# Substitutions in a minibinder against UPF0250 protein CBE42_06990

A methionine on a strand near the C-terminus marked the site on UPF0250 protein CBE42_06990, from Gammaproteobacteria. Four phenylalanines of the starting design, an 89-residue helical minibinder, gathered around it. All structures and binding outcomes here were predicted by computer, and none was measured.

Target sequence: MNTENESLIDFPCDFPIKVIGKSDSDIDEHVVGILLKYVSTIYEGAVRSRRSKNGNYVALTITIKVTSQTQLDQIYQALGASDRVVMIL

Starting binder: DFYKLLEKMLYFIRFLLKNKKKLSEKQIKDLKRYEKFFKELIKKLPKDEKKEEKYIKKAEEEYDFNPIEFQRVVASSFGSKKYYYFLKQ

Co-folded model of the target and the binder:
């Protein structure tokens, strides 16, 4: 009955979280600050950002090391609680 | 850019649905629900950016879109490593 190795994410892994945030000057720092509550480090190359064509949103891809489904769920919940985060994928 | 990401997600879901032989009935049902969600966003997202966020949250409720569940469904349907590669593009 354990499907984690066959149909679920194989932990530990480098997981690329995609976050759509409001285009504020510090949205990157905001999101990284949330993530650092759950991971010990985020190295300099882990964050990629692209502004929308109209400049009103930022698409962030943050690659983080995750060790469990519980940790990943907590990260998604914390990001979803921020009113500066529009959507998470 | 945000609109291109929505289009990529819709394309990806449709790609998975073309190979239903590898999917369970539950996976197919969930993926079709997500297809409608992304299709609706692409078609009807208001151009007014303040109204965009409210519309996105309403659509998430209507289509029962939860990013944690979405990620699990896609990872189980496609394989986590292939999905991570797709996200990095």
């Amino acid at each position: 009955m354990n499907t984690e190795n066959e149909s679920l994410i194989d932990f530990p892994c480098d997981f690329p979280i995609k976050v759509i945030g409001k285009s504020d000057s510090d949205i990157d720092e905001h999101v990284v600050g949330i993530l650092l509550k759950y991971v010990s480090t985020i190295y300099e190359g882990a964050v990629r950002s692209r502004r929308s064509k109209n400049g009103n949103y930022v698409a962030l891809t943050i690659t983080i090391k995750v060790t469990s489904q519980t940790q990943l769920d907590q990260i998604y919940q914390a990001l979803g609680a921020s009113d500066r985060v529009v959507m998470i994928l | 850019d945000f609109y291109k990401l929505l289009e990529k997600m819709l394309y990806f879901i449709r790609f998975l649905l073309k190979n239903k032989k590898k999917l369970s009935e539950k996976q197919i049902k969930d993926l079709k629900r997500y297809e409608k969600f992304f299709k609706e966003l692409i078609k009807k997202l208001p151009k007014d950016e303040k109204k965009e966020e409210k519309y996105i949250k309403k659509a998430e409720e209507e289509y029962d879109f939860n990013p944690i569940e979405f990620q699990r469904v896609v990872a189980s349907s496609f394989g986590s490593k292939k999905y991570y590669y797709f996200l990095k593009q």

Each candidate was built on the parent, the best design up to that point, and compared with it. Substituted residues belong to the binder, and the partners they contact belong to the target.

## L41F + Q71S

Given L41F + Q71S, predicted binding dropped. In the parent, L41 of helix 2 had grazed target M87, and Q71 of helix 4 had rested on F15. The candidate had no reliable placement, so its contacts could not explain the loss.

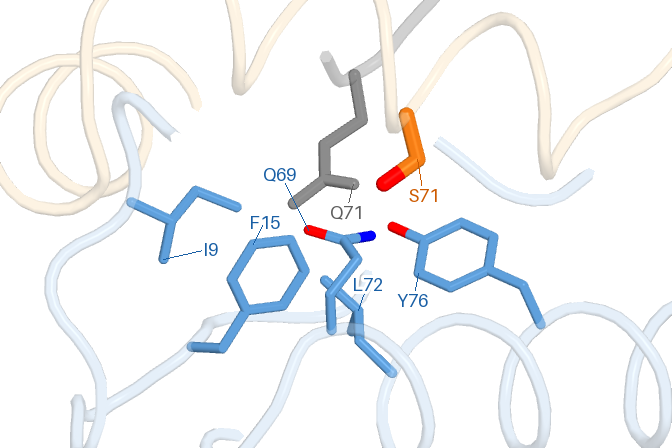
Q71S near target F15, Q69 and Y76, with the old side chain gray, the new one orange and target residues blue. Here and below, any dashes link polar atoms that lie close in one sampled model; the discussion ignores those that don't recur across predictions.

## F2M + E49D

F2M + E49D presumably left the binder on par with the parent. In helix 1, M2 kept target I20 and Y57 but lost M87. In helix 3, the shorter D49 preserved both the packing on N56 and the backbone hydrogen bond to Y57. The parent was retained.

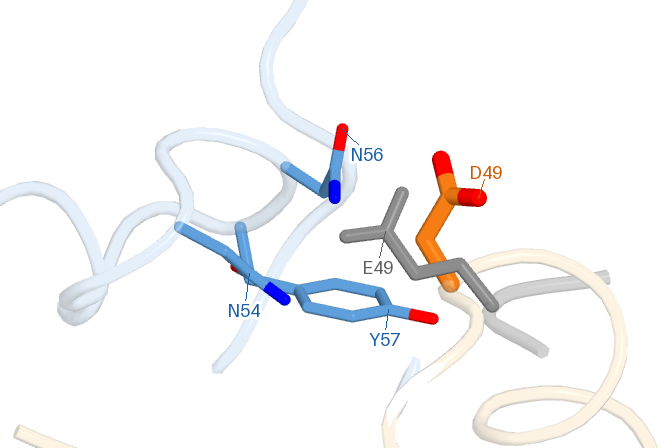
E49D beside target N54, N56 and Y57.

## E60Q + Y84K

E60Q + Y84K seemed to enhance predicted affinity, and the candidate became the parent. E60 of helix 3 had hardly reached the target, whereas Q60 hydrogen-bonded to the V86 backbone, plausibly because an amide can donate to a carbonyl and a carboxylate cannot. In helix 5, K84 gave up the tyrosine's contact with I9 but still lay along F15 and P16. Neither substitution was tested alone.

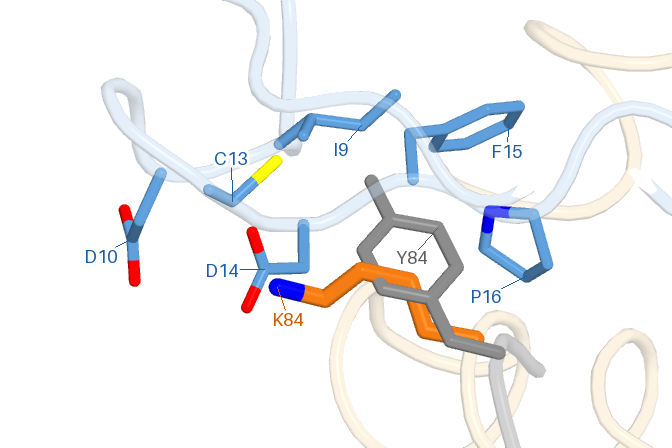
Y84K beside target I9, D14, F15 and P16.

## F2M + Q71A + S76K

Modelled binding with F2M + Q71A + S76K was likely worse than the parent's. F2 had covered target I20 and M87, Q71 had touched I9 and F15 and hydrogen-bonded to Q69, and S76 of helix 4 had brushed L8. No dependable pose emerged to show which change mattered.

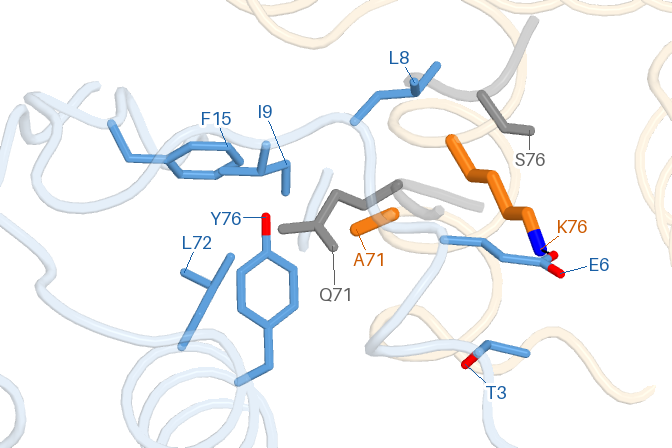
Q71A and S76K near target L8, I9, F15 and Y76.

## E52Q + A75V

Computed binding rose with E52Q + A75V, and both were carried forward. Q52 of helix 3 stayed on target Y57 but lost the hydrogen bond to N56. In helix 4, V75 packed against L8 and I9, which alanine had only skimmed. Better filling of this hydrophobic patch may have contributed.

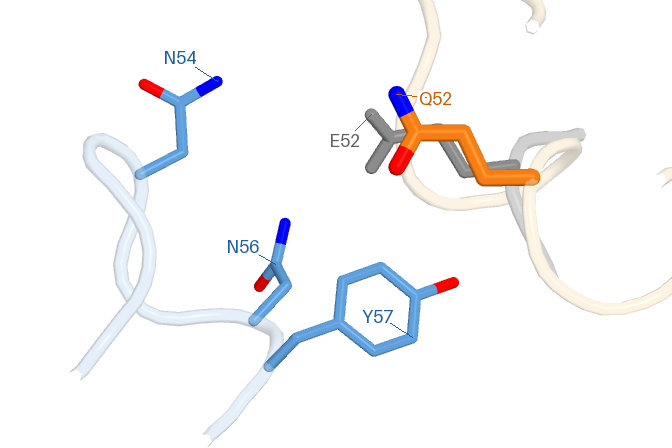
E52Q beside target N54, N56 and Y57.

## M9W + Q71V

M9W + Q71V presumably made the binder inferior to the parent. W9 of helix 1 scarcely met target L89, on which methionine had packed. V71 found Y76 but surrendered F15 and the hydrogen bond to Q69, perhaps for lack of reach.

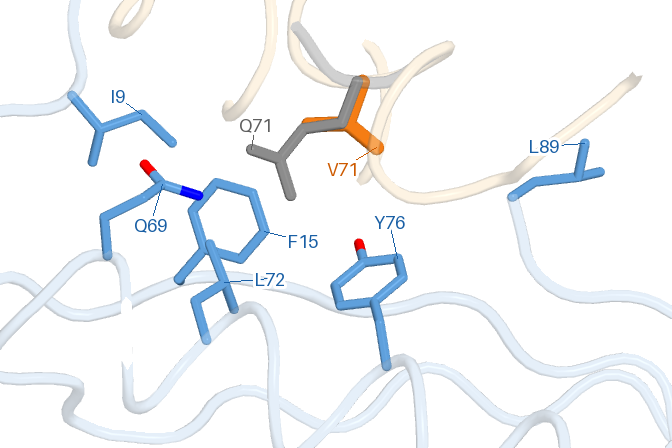
Q71V among target F15, Q69 and Y76.

## I68N + R72H

I68N + R72H seemed to diminish predicted affinity. In helix 4, I68 had lain across target D73, Y76 and Q77, while N68 kept Y76 and hydrogen-bonded to the D73 backbone. H72 touched Q69 and traded arginine's salt bridge with D73 for a hydrogen bond. The new polar contacts apparently did not repay the lost packing and charge pairing.

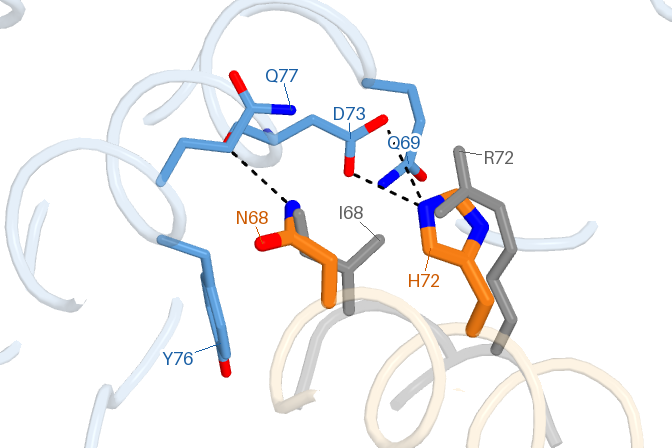
I68N and R72H facing target Q69, D73, Y76 and Q77.

## K47D + E53V

Modelled binding with K47D + E53V was likely equal to the parent's, and neither was adopted. Loop position 47 had no lasting target contact in either form. V53 of helix 3 lost the salt bridge to K22 but packed on K22, Y57 and V86, which may have compensated.

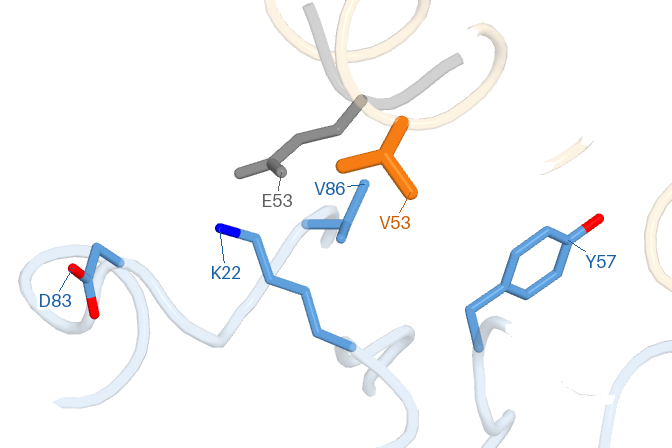
E53V among target K22, Y57 and V86.

## Q71R + S80I

Given Q71R + S80I, predicted binding stayed level, so the parent stood. R71 kept target F15, added L72 and Y76, and exchanged the Q69 hydrogen bond for a salt bridge with D73. I80 of helix 5 added F15 to serine's contact with I9, while binder V75 lost I9. The extra contacts brought no evident benefit.

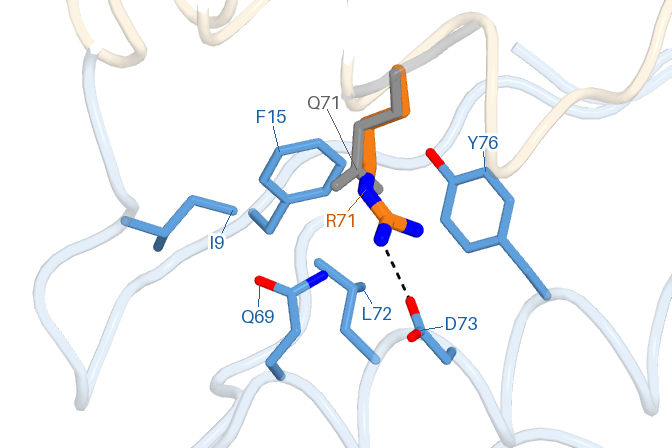
Q71R among target F15, L72, D73 and Y76.

## E49K + Q71M

E49K + Q71M presumably bound on par with the parent, which was kept. K49 retained only packing on target N56, losing glutamate's hydrogen bonds and its contacts with N54 and Y57. M71 lost the Q69 bond but spanned F15, L72 and Y76. Like arginine, it was long enough to reach both aromatic rings.

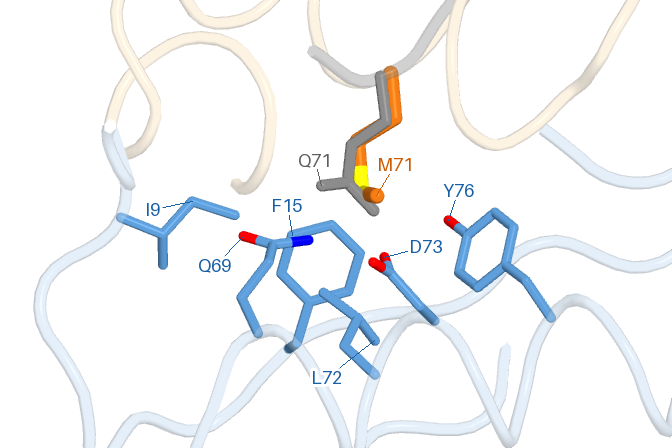
Q71M among target F15, L72 and Y76.

## I68K + K84W

I68K + K84W seemed to cut predicted affinity sharply. K68 held target D73 and Y76 but lost Q77. W84 kept F15 and P16 and added packing and a hydrogen bond at D14, while nearby binder L87 lost F15. These modest contact changes did not account for so large a loss.

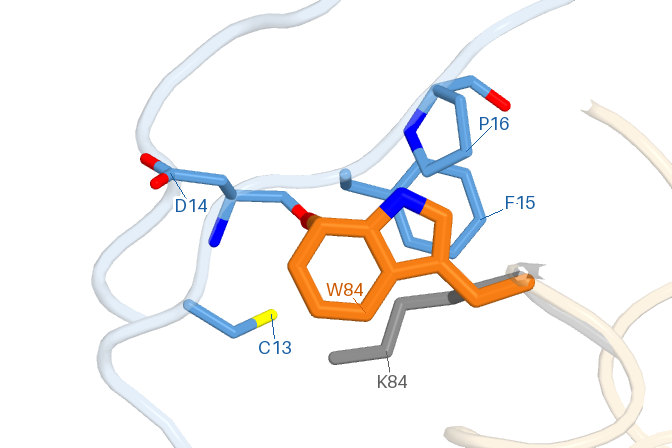
K84W beside target D14, F15 and P16.

## F38W + L87Y + K88D

Modelled binding with F38W + L87Y + K88D was likely far worse than the parent's. W38 of helix 2 kept target M87 and added L89, but binder F2 and F65 lost M87, and M9 lost L89. In helix 5, Y87 packed on K18, abandoning F15, P16 and leucine's backbone hydrogen bond to K18. D88 left P16 and formed a salt bridge with R48. The larger rings may have disturbed the hydrophobic fit.

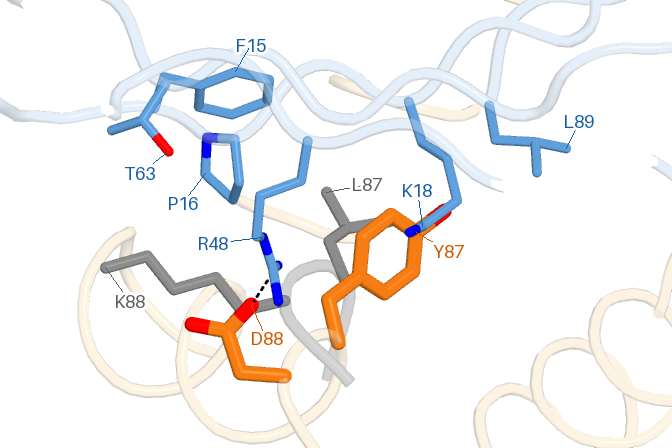
L87Y and K88D near target F15, P16, K18 and R48.

## L5K + R72F

Computed binding fell steeply with L5K + R72F. L5 of helix 1 had packed on target K18, I20 and L89, whereas K5 merely brought a positive charge close to K18. F72 lost the D73 salt bridge and found no stable partner. Repulsion, lost packing and lost charge pairing could all have contributed.

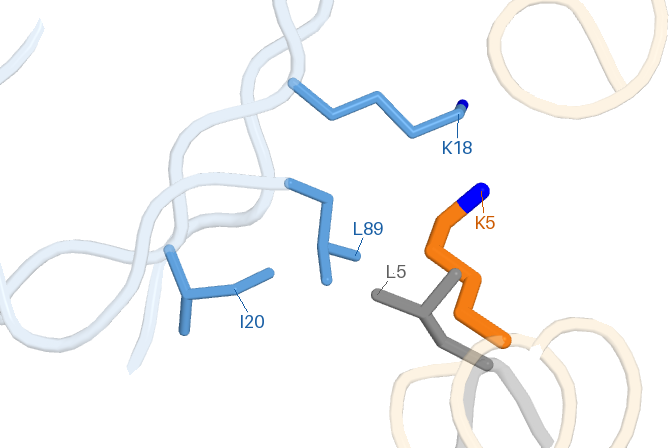
L5K facing target K18, I20 and L89.

## F2V + E53H

F2V + E53H presumably matched the parent in binding and was not carried forward. V2 touched target Y57 instead of I20 and M87. H53 packed on K22, Y57 and V86 without a salt bridge, as valine had, again suggesting that this charge pair was dispensable.

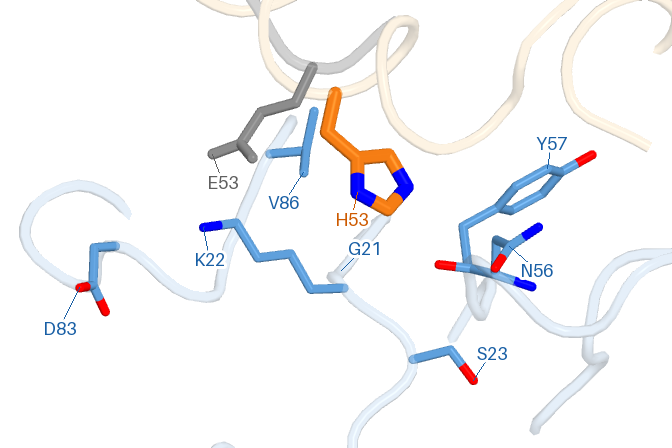
E53H among target K22, Y57 and V86.

## F37M + K84L

F37M + K84L seemed to weaken predicted affinity. M37 of helix 2 only grazed target M87, where the phenyl ring had packed. L84 lost F15 and hardly reached P16. Lysine's long, unbranched chain may have suited that surface better than any ring or branched side chain tried.

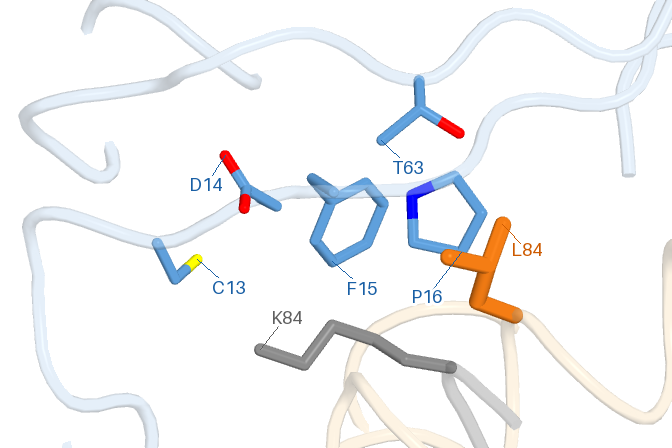
K84L beside target F15 and P16.

## S76K + F78G + Y83F

Modelled binding with S76K + F78G + Y83F was likely better than the parent's, and this candidate replaced it. K76 packed on target L8, which serine had only brushed. F83 of helix 5 settled on F15, whereas tyrosine had just skimmed L89. Position 78 of helix 4 made no persistent contact before or after. Binder F38 and L87 also gained L89, and Q71 now rested on Y76. Broader nonpolar packing was a plausible cause, though no substitution was isolated.

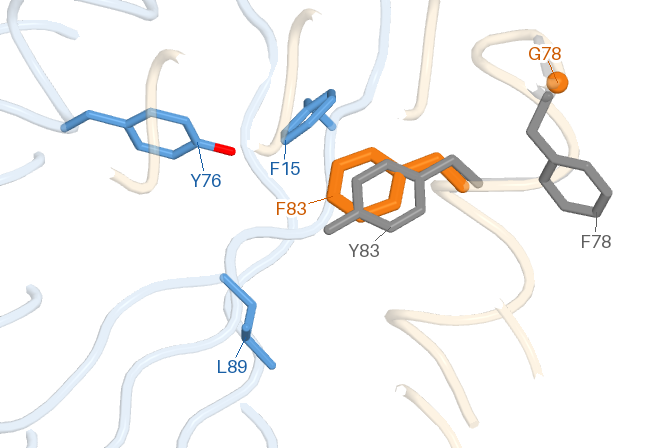
Y83F and F78G with target F15, Y76 and L89.

## E49D + Q71A

Given E49D + Q71A, predicted binding dropped markedly. E49 had hydrogen-bonded to target S52, N54 and N56, while the shorter D49 contacted only N56 and Y57. A71 barely reached F15 or Y76. Since aspartate and lysine at 49 had been tolerated earlier, shortening position 71 was the stronger suspect.

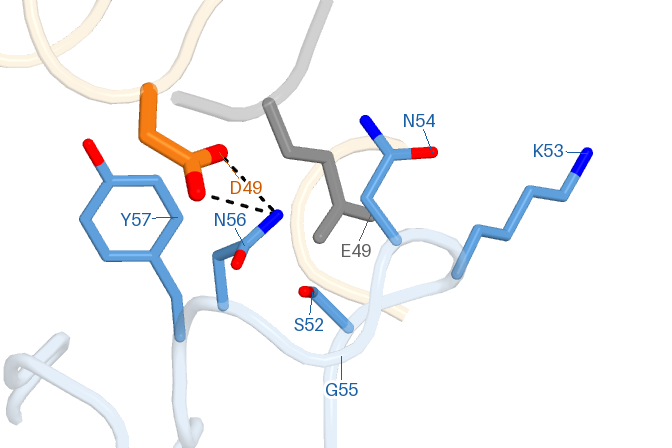
E49D beside target S52, N54, N56 and Y57.

## F2M + E49D + Q71A

F2M + E49D + Q71A presumably made the binder far inferior to the parent. M2 loosened the contact with target I20, and D49 bonded to S52 and Y57 but no longer to N54 or N56. A71 packed on F15 and Y76, but in a shifted pose where binder F37 and F38 lost M87. Adding F2M did not rescue the preceding pair.

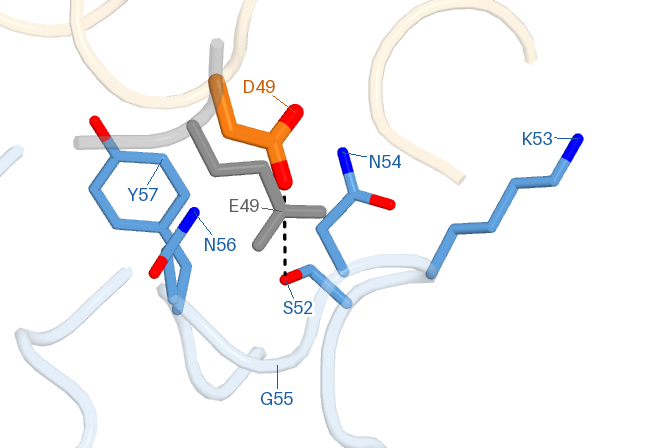
E49D with target S52, N54, N56 and Y57.

## The best design and what the target wants

The best design carried E52Q + E60Q + A75V + S76K + F78G + Y83F + Y84K. It was predicted to bind far better than the start, with a confidently modelled interface.

Final binder: DFYKLLEKMLYFIRFLLKNKKKLSEKQIKDLKRYEKFFKELIKKLPKDEKKQEKYIKKAQEEYDFNPIEFQRVVVKSGGSKKFKYFLKQ

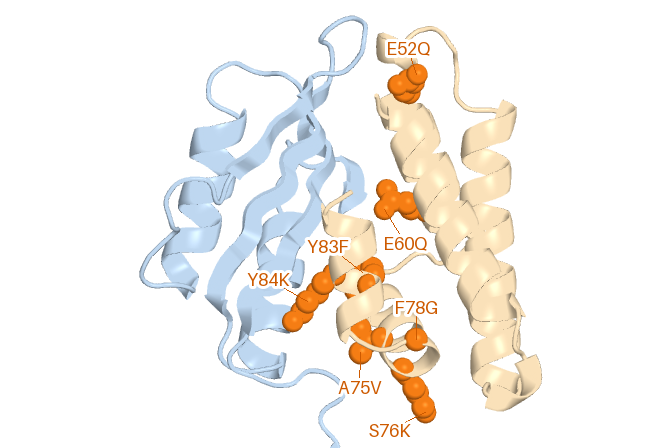
The final complex, with the target pale blue, the binder pale orange and side chains that differ from the start as orange spheres.

Because substitutions came in groups, preferences at single positions remained inferences. The predictions favored hydrophobic cover on the target's strands: binder F37, F38 and F65 around M87, L5 and M9 against L89, and F83 and L87 on F15. They also favored slender K84 along F15 and P16, and V75 and K76 on L8. Facing the target helix, they preferred nonpolar I68, positive R72 opposite D73, and a long side chain at 71, such as glutamine, methionine or arginine. An amide at 60 suited the V86 backbone, while positions 2, 49 and 53 appeared more permissive.

The predictions disfavored candidates with short side chains at 71, lysine at 5 beside target K18, polar replacements at 68, loss of R72, or bulkier aromatics at 9, 38, 84 and 87.